Side-chain changes in a nanobody against an anti-sigma factor antagonist

The starting design was a 118-residue nanobody that sat against a mostly helical face of an anti-sigma factor antagonist from Dactylosporangium, using its CDR2 and CDR3 loops and part of its framework. All structures and binding outcomes described here were computed, not measured.

Target sequence: MTIGEERDTASLFVTADAAGGDTVVLTVSGEVDYETAPELRAAVLGAIEPHPAGVVLDLAGLRFMDSSGLGVIVGGWQRAQQADVRYVLRRVPPVIAEQFEMTGLDKVFTFADDQDDASAA

Starting nanobody: QVKLEESGGGLVQAGGSLRLSCAASGSTFLIDITGWFRQAPGKEREFVADIELGNDSTYYADSVKGRFTIYRDNYKNTVYLQMNSLKPEDTAVYYCNAFAILSLKDYWGQGTQVTVSS

Backbone model:
């Protein structure tokens, strides 16, 4: 649709930043659904492809995730396992953490303490 | 229980094409992602391409972009890898992988050899 205004499509933002220890931090903000899941997946797989020592998913800004989003995070875990890349989640919002608990993924994923991130300063 | 049967491998000249097939049987409704990995002698297994079955979203490794296409057909239990413009470095055993997100289970095919001669 192009009637007079730019289409506002921003509902997911993902940024990649290098961190110490050969680690890539992906900061995820907004919402993940079937329409935005491919963008998140490309970012996660792109971070893993060069085989860094680790990839950290920072989920503090993630407001919503459906099964498509959950699938992307699990798919990234699978790819990281296959590539021998450490795969760590941090700053997981409570409602998202509950989804991990309901599916048993809390026993599978590695989670970082918020203190670790603060002490890096 | 999921079983994967691969087919379509073989010997082909550089610049040629092959189409690999991965037919799934059993509890196929559990499968969320199907894809292809490959392993050349003396190398680690590497990702090639995959497709999310719920939305047909695809992803390709940089080394195969523009040459390989992953897709599924009307049966939805078979995923294909069309490999065009083949190079000797594509020589490997290609493995089909199916992944069930809810159970965290990987299912692997037996592998099919692709050999690209110069």
């Amino acid at each position: 649709m192009t009637i007079g205004e730019e289409r506002d499509t921003a509902s997911l933002f993902v940024t990649a930043d290098a961190a110490g220890g050969d680690t890539v931090v992906l900061t995820v903000s907004g919402e993940v659904d079937y329409e935005t899941a491919p963008e998140l997946r490309a970012a996660v797989l792109g971070a893993i492809e060069p085989h860094p020592a680790g990839v950290v998913l920072d989920l503090a800004g993630l407001r919503f995730m459906d099964s498509s989003g959950l699938g992307v995070i699990v798919g990234g875990w699978q790819r990281a396992q296959q590539a021998d890349v450490r795969y760590v989640l941090r700053r997981v919002p409570p409602v998202i953490a509950e989804q991990f608990e309901m599916t048993g993924l809390d026993k599978v994923f590695t989670f970082a303490d918020d203190q670790d991130d603060a002490s890096a300063a | 229980q999921v079983k994967l049967e691969e087919s379509g491998g073989g010997l082909v000249q550089a610049g040629g094409s092959l189409r690999l097939s991965c037919a799934a049987s059993g509890s196929t409704f559990l499968i969320d992602i199907t894809g292809w990995f490959r392993q050349a002698p003396g190398k680690e297994r590497e990702f090639v391409a995959d497709i999310e079955l719920g939305n047909d979203s695809t992803y390709y490794a940089d080394s195969v972009k523009g040459r390989f296409t992953i897709y599924r057909d009307n049966y939805k239990n078979t995923v294909y890898l069309q490999m065009n413009s083949l190079k000797p470095e594509d020589t490997a055993v290609y493995y089909c992988n199916a992944f069930a997100i809810l159970s965290l289970k990987d299912y692997w095919g037996q592998g099919t050899q692709v050999t690209v001669s110069s």

Numbering runs sequentially along each chain and follows no antibody scheme. Residues belong to the nanobody unless marked as the target's.

In CDR2, Asp50 and Glu52 formed salt bridges with target Arg41, Ser57 rested on target Pro38, and Tyr59 lay against target Ala42 and Leu45 while hydrogen bonding to target Glu49. In CDR3, Phe99, Ile101 and Leu104 covered a largely nonpolar surface around target Val74 and Trp77, and Asn97 and Asp106 hydrogen bonded to target Gln78. Framework residues Phe37, Phe47 and Trp108 met the target at Arg79 and Gln82. Each new design was built on the best one so far, called the reference, and compared with it.

The first design carried Ile33→Tyr/Thr34→Val/Glu52→Asp. According to the prediction, it bound the target better than the starting nanobody, and it became the reference. In CDR1, Ile33 had only grazed target Arg41 and Gly75, whereas tyrosine packed against both and hydrogen bonded to the backbone of target Gly71. Glycines leave a helix's backbone exposed, which suits a flat ring tipped with a hydroxyl. Position 34 made no lasting contact before or after, and the shorter Asp52 lost the salt bridge to target Arg41. Tyrosine was the likeliest source of the gain, although it was not tested alone.

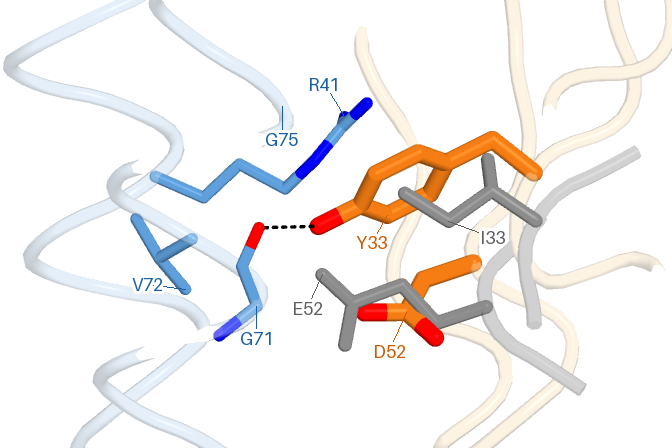
Ile33→Tyr and Glu52→Asp near target Arg41, Gly71 and Gly75, with old side chains in gray, new ones in orange and target residues in blue. These views use one predicted model apiece and draw its polar contacts as dashes; the text follows the consensus of the predictions, so the two can differ.

Next came Ser57→Tyr/Asn97→His/Phe99→His. Predicted affinity was severely compromised, and the changes were dropped. They replaced the small residue on target Pro38, a hydrogen bond partner of target Gln78, and the nonpolar ring over target Val74 and Gln78. The nanobody could not be placed reliably on the target, so there were no new contacts to show which change mattered.

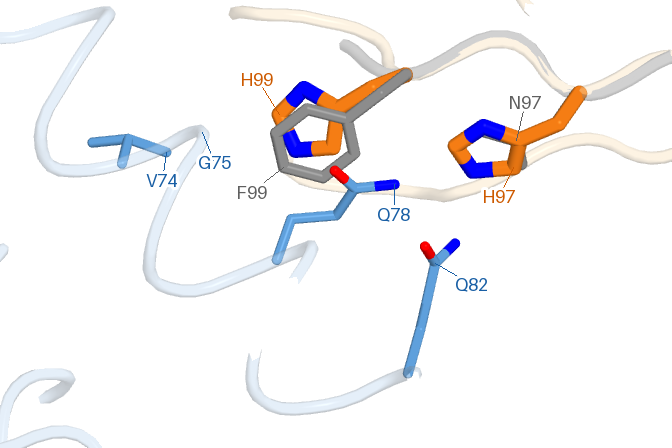
Asn97→His and Phe99→His, overlaid on the reference pose beside target Val74, Gln78 and Gln82.

Setting Asn55→Leu/Ile101→Val against the reference gave a large predicted advantage to the new design, and both changes were carried forward. In CDR2, Asn55 had touched only target Tyr34, while leucine also reached target Ala37 and Pro38, a nonpolar patch suited to its hydrocarbon side chain. Val101 kept isoleucine's contacts with target Gly71 and Val74. Nearby, Asp52 now packed against target Arg41 and formed a salt bridge with it, and Ser57 gained a backbone hydrogen bond to the same arginine. This suggested a better-seated CDR2, though the two changes could not be credited separately.

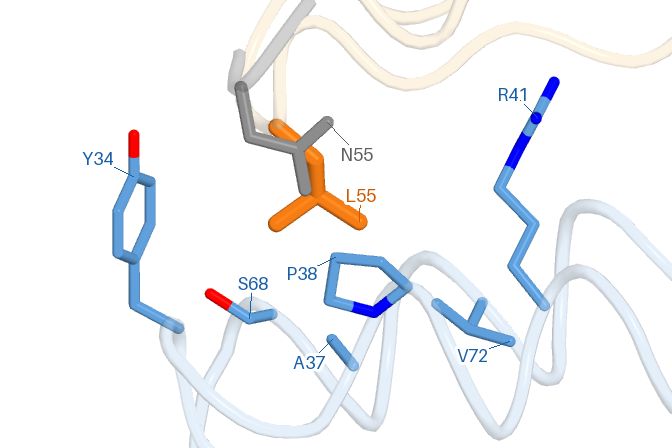
Asn55→Leu beside target Tyr34, Ala37, Pro38 and Arg41.

The Asp50→Gly/Gly54→Leu design was predicted to bind far worse than the reference and was set aside. Asp50 had formed salt bridges with target Arg41 and Arg79, which glycine cannot do. Gly54 had only brushed target Tyr34, but leucine there may have restricted the shape of CDR2. With no dependable structure for this complex, both explanations remained inferences.

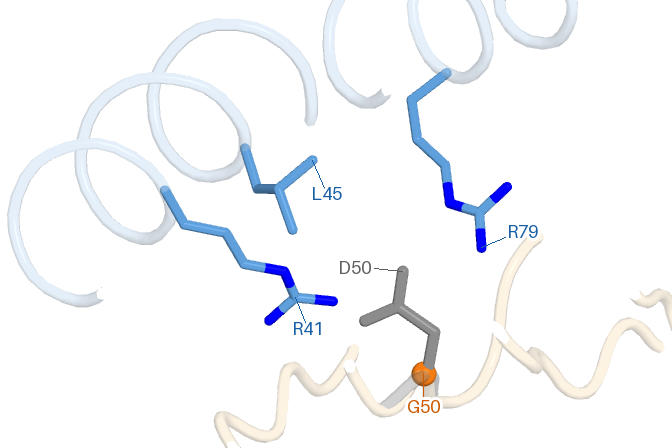
Asp50→Gly, overlaid on the reference pose near target Arg41, Leu45 and Arg79.

With Ser57→Trp alone, computed affinity fell sharply, so serine stayed. Tryptophan kept the contact with target Pro38 and spread onto target Tyr34, Ala37 and Ser68. However, the backbone hydrogen bond to target Arg41 disappeared, Asp52 lost its packing and salt bridge with that arginine, and Tyr33 came off target Gly75. The large ring apparently won its own contacts by displacing its neighbours, which shows why a change has to be judged across the whole interface.

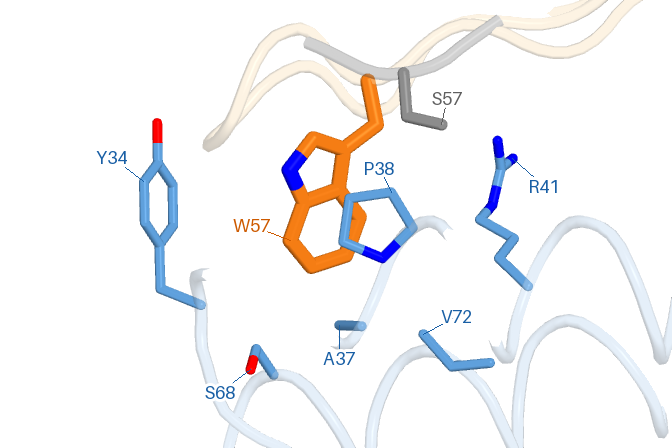
Ser57→Trp among target Tyr34, Ala37, Pro38, Arg41 and Ser68.

Between Ser57→Tyr/Val101→Thr and the reference, the predicted advantage lay heavily with the reference. Tyr57 still touched target Pro38 but lacked the backbone hydrogen bond to target Arg41, and the more polar Thr101 kept target Val74 while losing target Gly71. Tyr33 gained a hydrogen bond to target Arg41 but left target Gly75, and Asp52 again lost its hold on the arginine. The resemblance to the tryptophan design pointed to crowding at position 57, although threonine may have contributed.

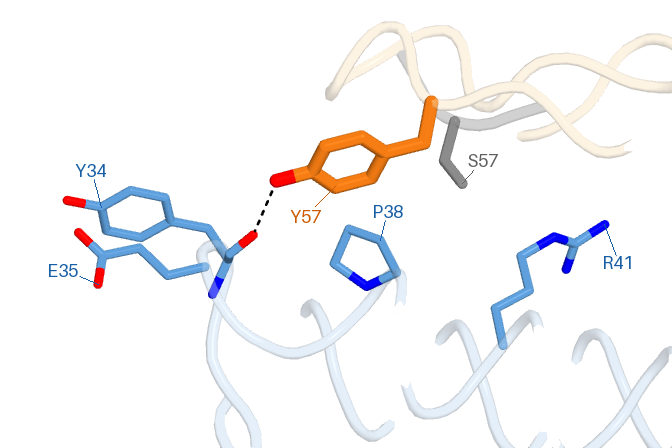
Ser57→Tyr beside target Tyr34, Pro38 and Arg41.

According to the prediction, Asp52→Glu/Tyr59→Ile bound far worse than the reference, and it was discarded. Glutamate lengthened the acid paired with target Arg41. Isoleucine removed a ring that had lain along target Leu45, Gly46 and Glu49, together with its hydrogen bond to the last of these. Since glutamate had formed a salt bridge in the starting design, losing tyrosine seemed the likelier cause, but the modelled placement was too uncertain to confirm it.

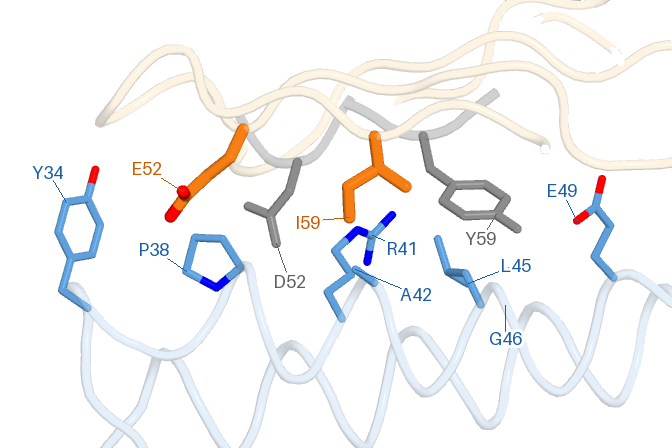
Asp52→Glu and Tyr59→Ile with target Arg41, Leu45, Gly46 and Glu49.

For Asp52→Val/Ser57→Thr/Tyr59→Ser, predicted affinity was greatly reduced, and the reference stood. Together these changes removed a charge facing target Arg41, added a branched side chain beside target Pro38, and took away the ring on target Leu45. No trustworthy binding arrangement emerged, so the loss could not be divided among them.

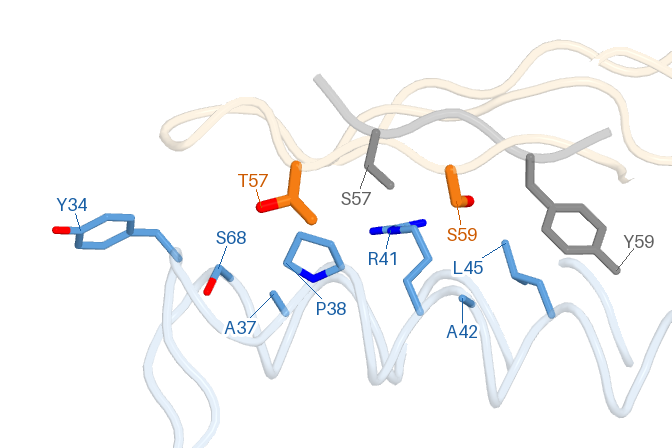
Ser57→Thr and Tyr59→Ser near target Pro38, Arg41, Ala42 and Leu45.

The computed comparison for Leu55→Val/Val101→Thr strongly favored the reference. The shorter Val55 retained target Tyr34 and Pro38 but no longer reached target Ala37, and Thr101 again lost target Gly71. The Asp52 salt bridge and Ser57 backbone hydrogen bond to target Arg41 also went, as did Tyr59's contact with target Gly46. Small losses of nonpolar contact seemed to loosen much of CDR2, though either change could have been responsible.

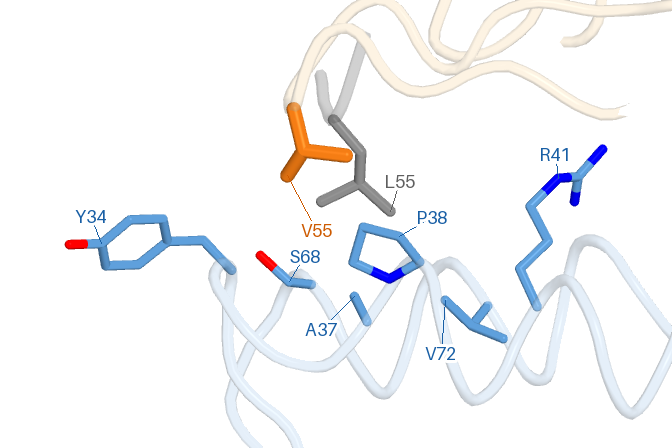
Leu55→Val beside target Tyr34, Ala37 and Pro38.

On its own, Asp52→Val was predicted to bind far worse than the reference and was not kept. Valine still touched target Arg41 but could not form a salt bridge. Leu55 also lost target Pro38, Ser57 lost its backbone hydrogen bond to the arginine, and Tyr59 lost target Gly46. The short, branched side chain apparently offered too little in exchange for the charge pair.

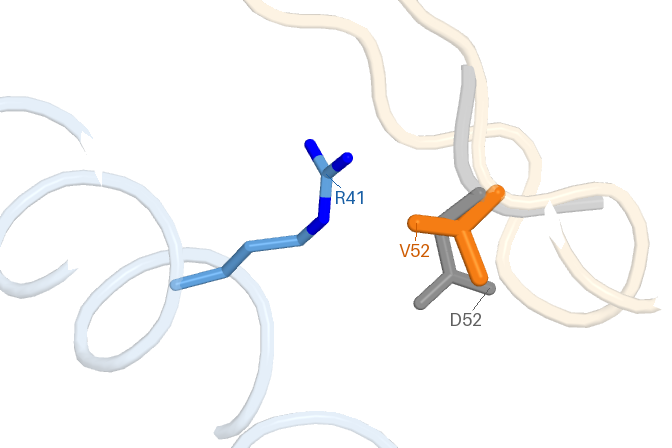
Asp52→Val next to target Arg41.

Modelled affinity for Asp50→Tyr was badly compromised, so aspartate remained. A bulky neutral ring had replaced the small acid bridging target Arg41 and Arg79, and no reliable complex was found. This single change showed that position 50 mattered in its own right, presumably through its charge, its small size or both.

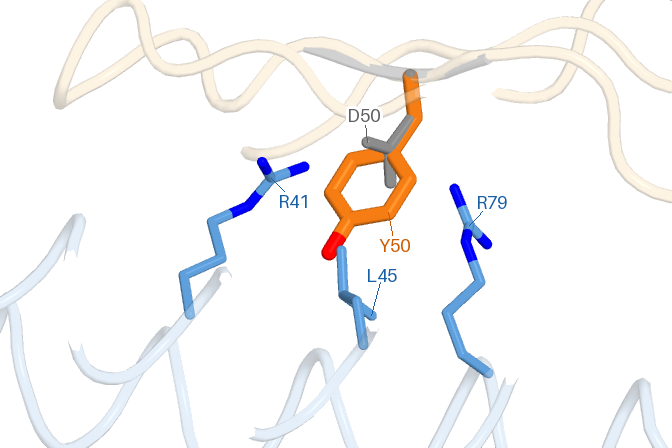
Asp50→Tyr, overlaid on the reference pose with target Arg41, Leu45 and Arg79.

When Ser57→Gly/Val101→Gly was weighed against the reference, the reference held a wide predicted lead. Gly57 made no persistent contact, and Gly101 only skimmed target Val74, leaving target Gly71 behind. Asp52 disengaged from target Arg41, and Leu55 from target Ala37. Glycine both removes packing surface and frees the backbone, and either effect may have unsettled the loops.

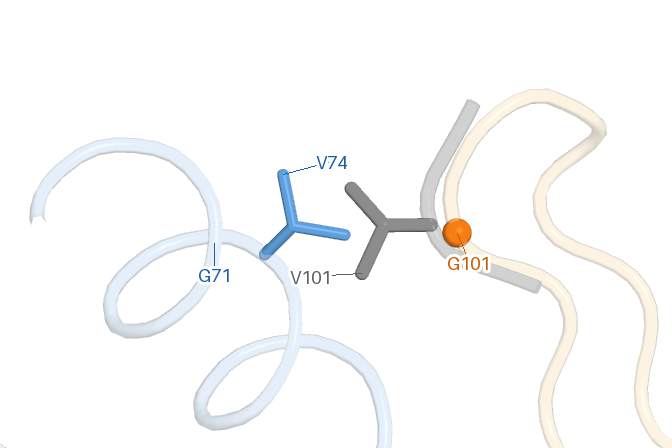
Val101→Gly opposite target Gly71 and Val74.

The Leu55→Trp/Leu104→Tyr design was expected from the computation to bind far worse than the reference, and both leucines stayed. Leu55 had fitted against target Tyr34, Ala37 and Pro38, and Leu104 against target Trp77, Leu105 and Val108. Larger aromatic side chains may have overfilled one or both patches, but the design had no convincing position on the target from which to judge.

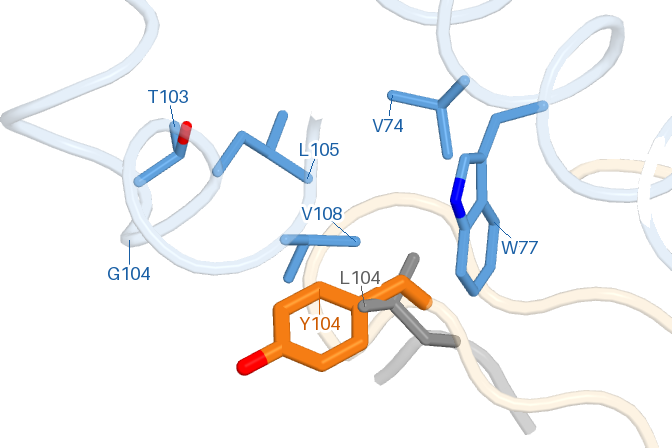
Leu104→Tyr near target Trp77, Leu105 and Val108.

With Asp52→Lys/Phe99→Asn, predicted affinity dropped steeply, and neither change was retained. Lysine put a positive charge where an acid had paired with target Arg41, while asparagine replaced the ring on target Val74 and Gln78 with a small polar group. Repulsion and lost packing were both plausible, although the complex was too uncertain to show either.

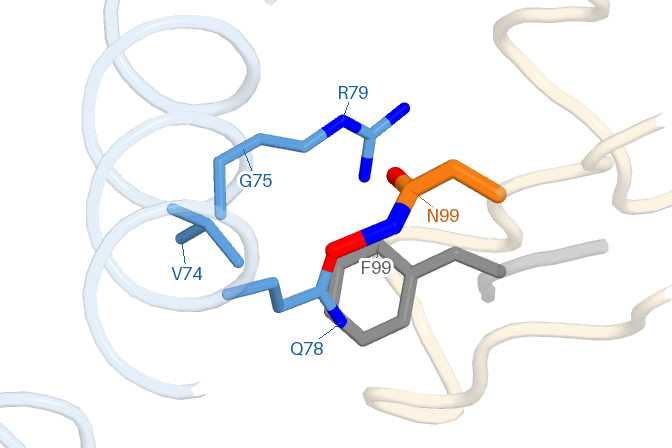
Phe99→Asn beside target Val74, Gly75 and Gln78.

For Asp52→Phe against the reference, the predicted advantage went to the new design, which became the reference. Phenylalanine gave up the salt bridge but still packed against target Arg41, and it extended to target Gly71 and Val72. Tyr33 gained packing on target Gly71 and Ser57 added a hydrogen bond to target Arg41, while Tyr59 stopped packing on target Gly46. An aromatic ring can lie favorably against arginine while covering nonpolar surface beyond it. That reach probably explained why phenylalanine could make up for the lost charge when valine could not.

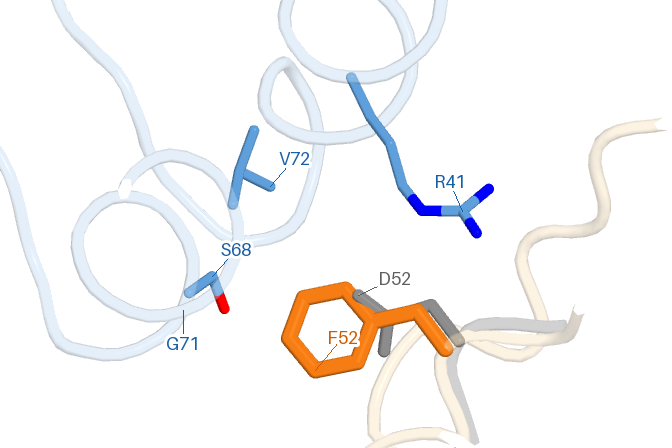
Asp52→Phe among target Arg41, Ser68, Gly71 and Val72.

According to the prediction, Phe99→Ser bound far worse than this reference, so phenylalanine was kept. Its ring had covered target Val74 and Gln78, whereas serine made only glancing contact with the glutamine. Asp106 also lost its hydrogen bond to target Gln78, suggesting that the ring both supplied packing and supported a neighbouring polar contact.

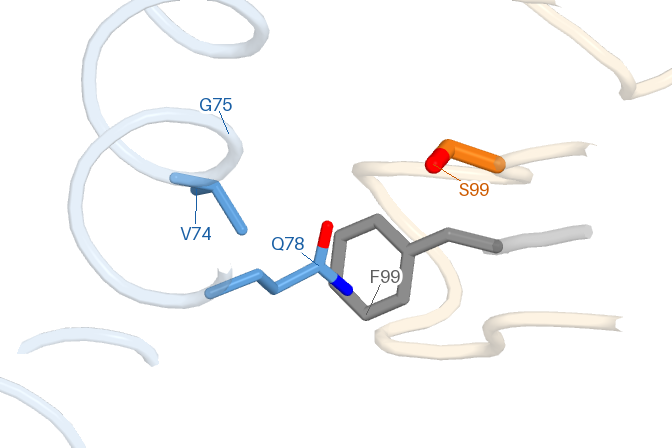
Phe99→Ser beside target Val74, Gly75 and Gln78.

The best design overall carried Ile33→Tyr/Thr34→Val/Glu52→Phe/Asn55→Leu/Ile101→Val. It was predicted to bind far better than the starting nanobody, and its interface was modelled with confidence.

Final nanobody: QVKLEESGGGLVQAGGSLRLSCAASGSTFLIDYVGWFRQAPGKEREFVADIFLGLDSTYYADSVKGRFTIYRDNYKNTVYLQMNSLKPEDTAVYYCNAFAVLSLKDYWGQGTQVTVSS

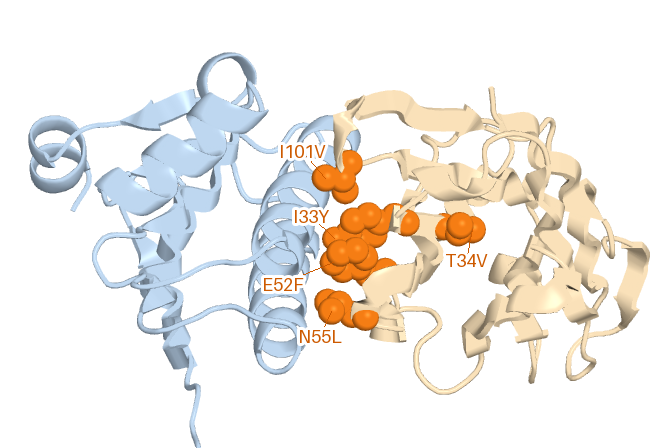
The final complex, with the target in pale blue, the nanobody in pale orange and the side chains that differ from the start as orange spheres.

For this target, the predictions favored a binder that closely surrounded target Arg41. That meant a small acid at position 50, also paired with target Arg79, and an aromatic ring at 52 reaching target Gly71 and Val72. Serine at 57 supplied hydrogen bonds without bulk. Further along the interface, phenylalanine at 99 covered target Val74 and Gln78. Single changes supported each of these preferences.

Combined changes gave less direct support for tyrosine at 33 over the target's helical glycines, leucine at 55 on the patch around target Ala37, tyrosine at 59 along target Leu45 and Glu49, and aliphatic side chains at 101 and 104. Val34 had no evident role in contact.

The predictions argued against removing the acid at 50, placing a large ring at 57, using a short nonpolar residue at 52, or trading the ring at 99 for a small polar group. They favored added packing when the surrounding contacts largely stayed in place, even at the price of a salt bridge.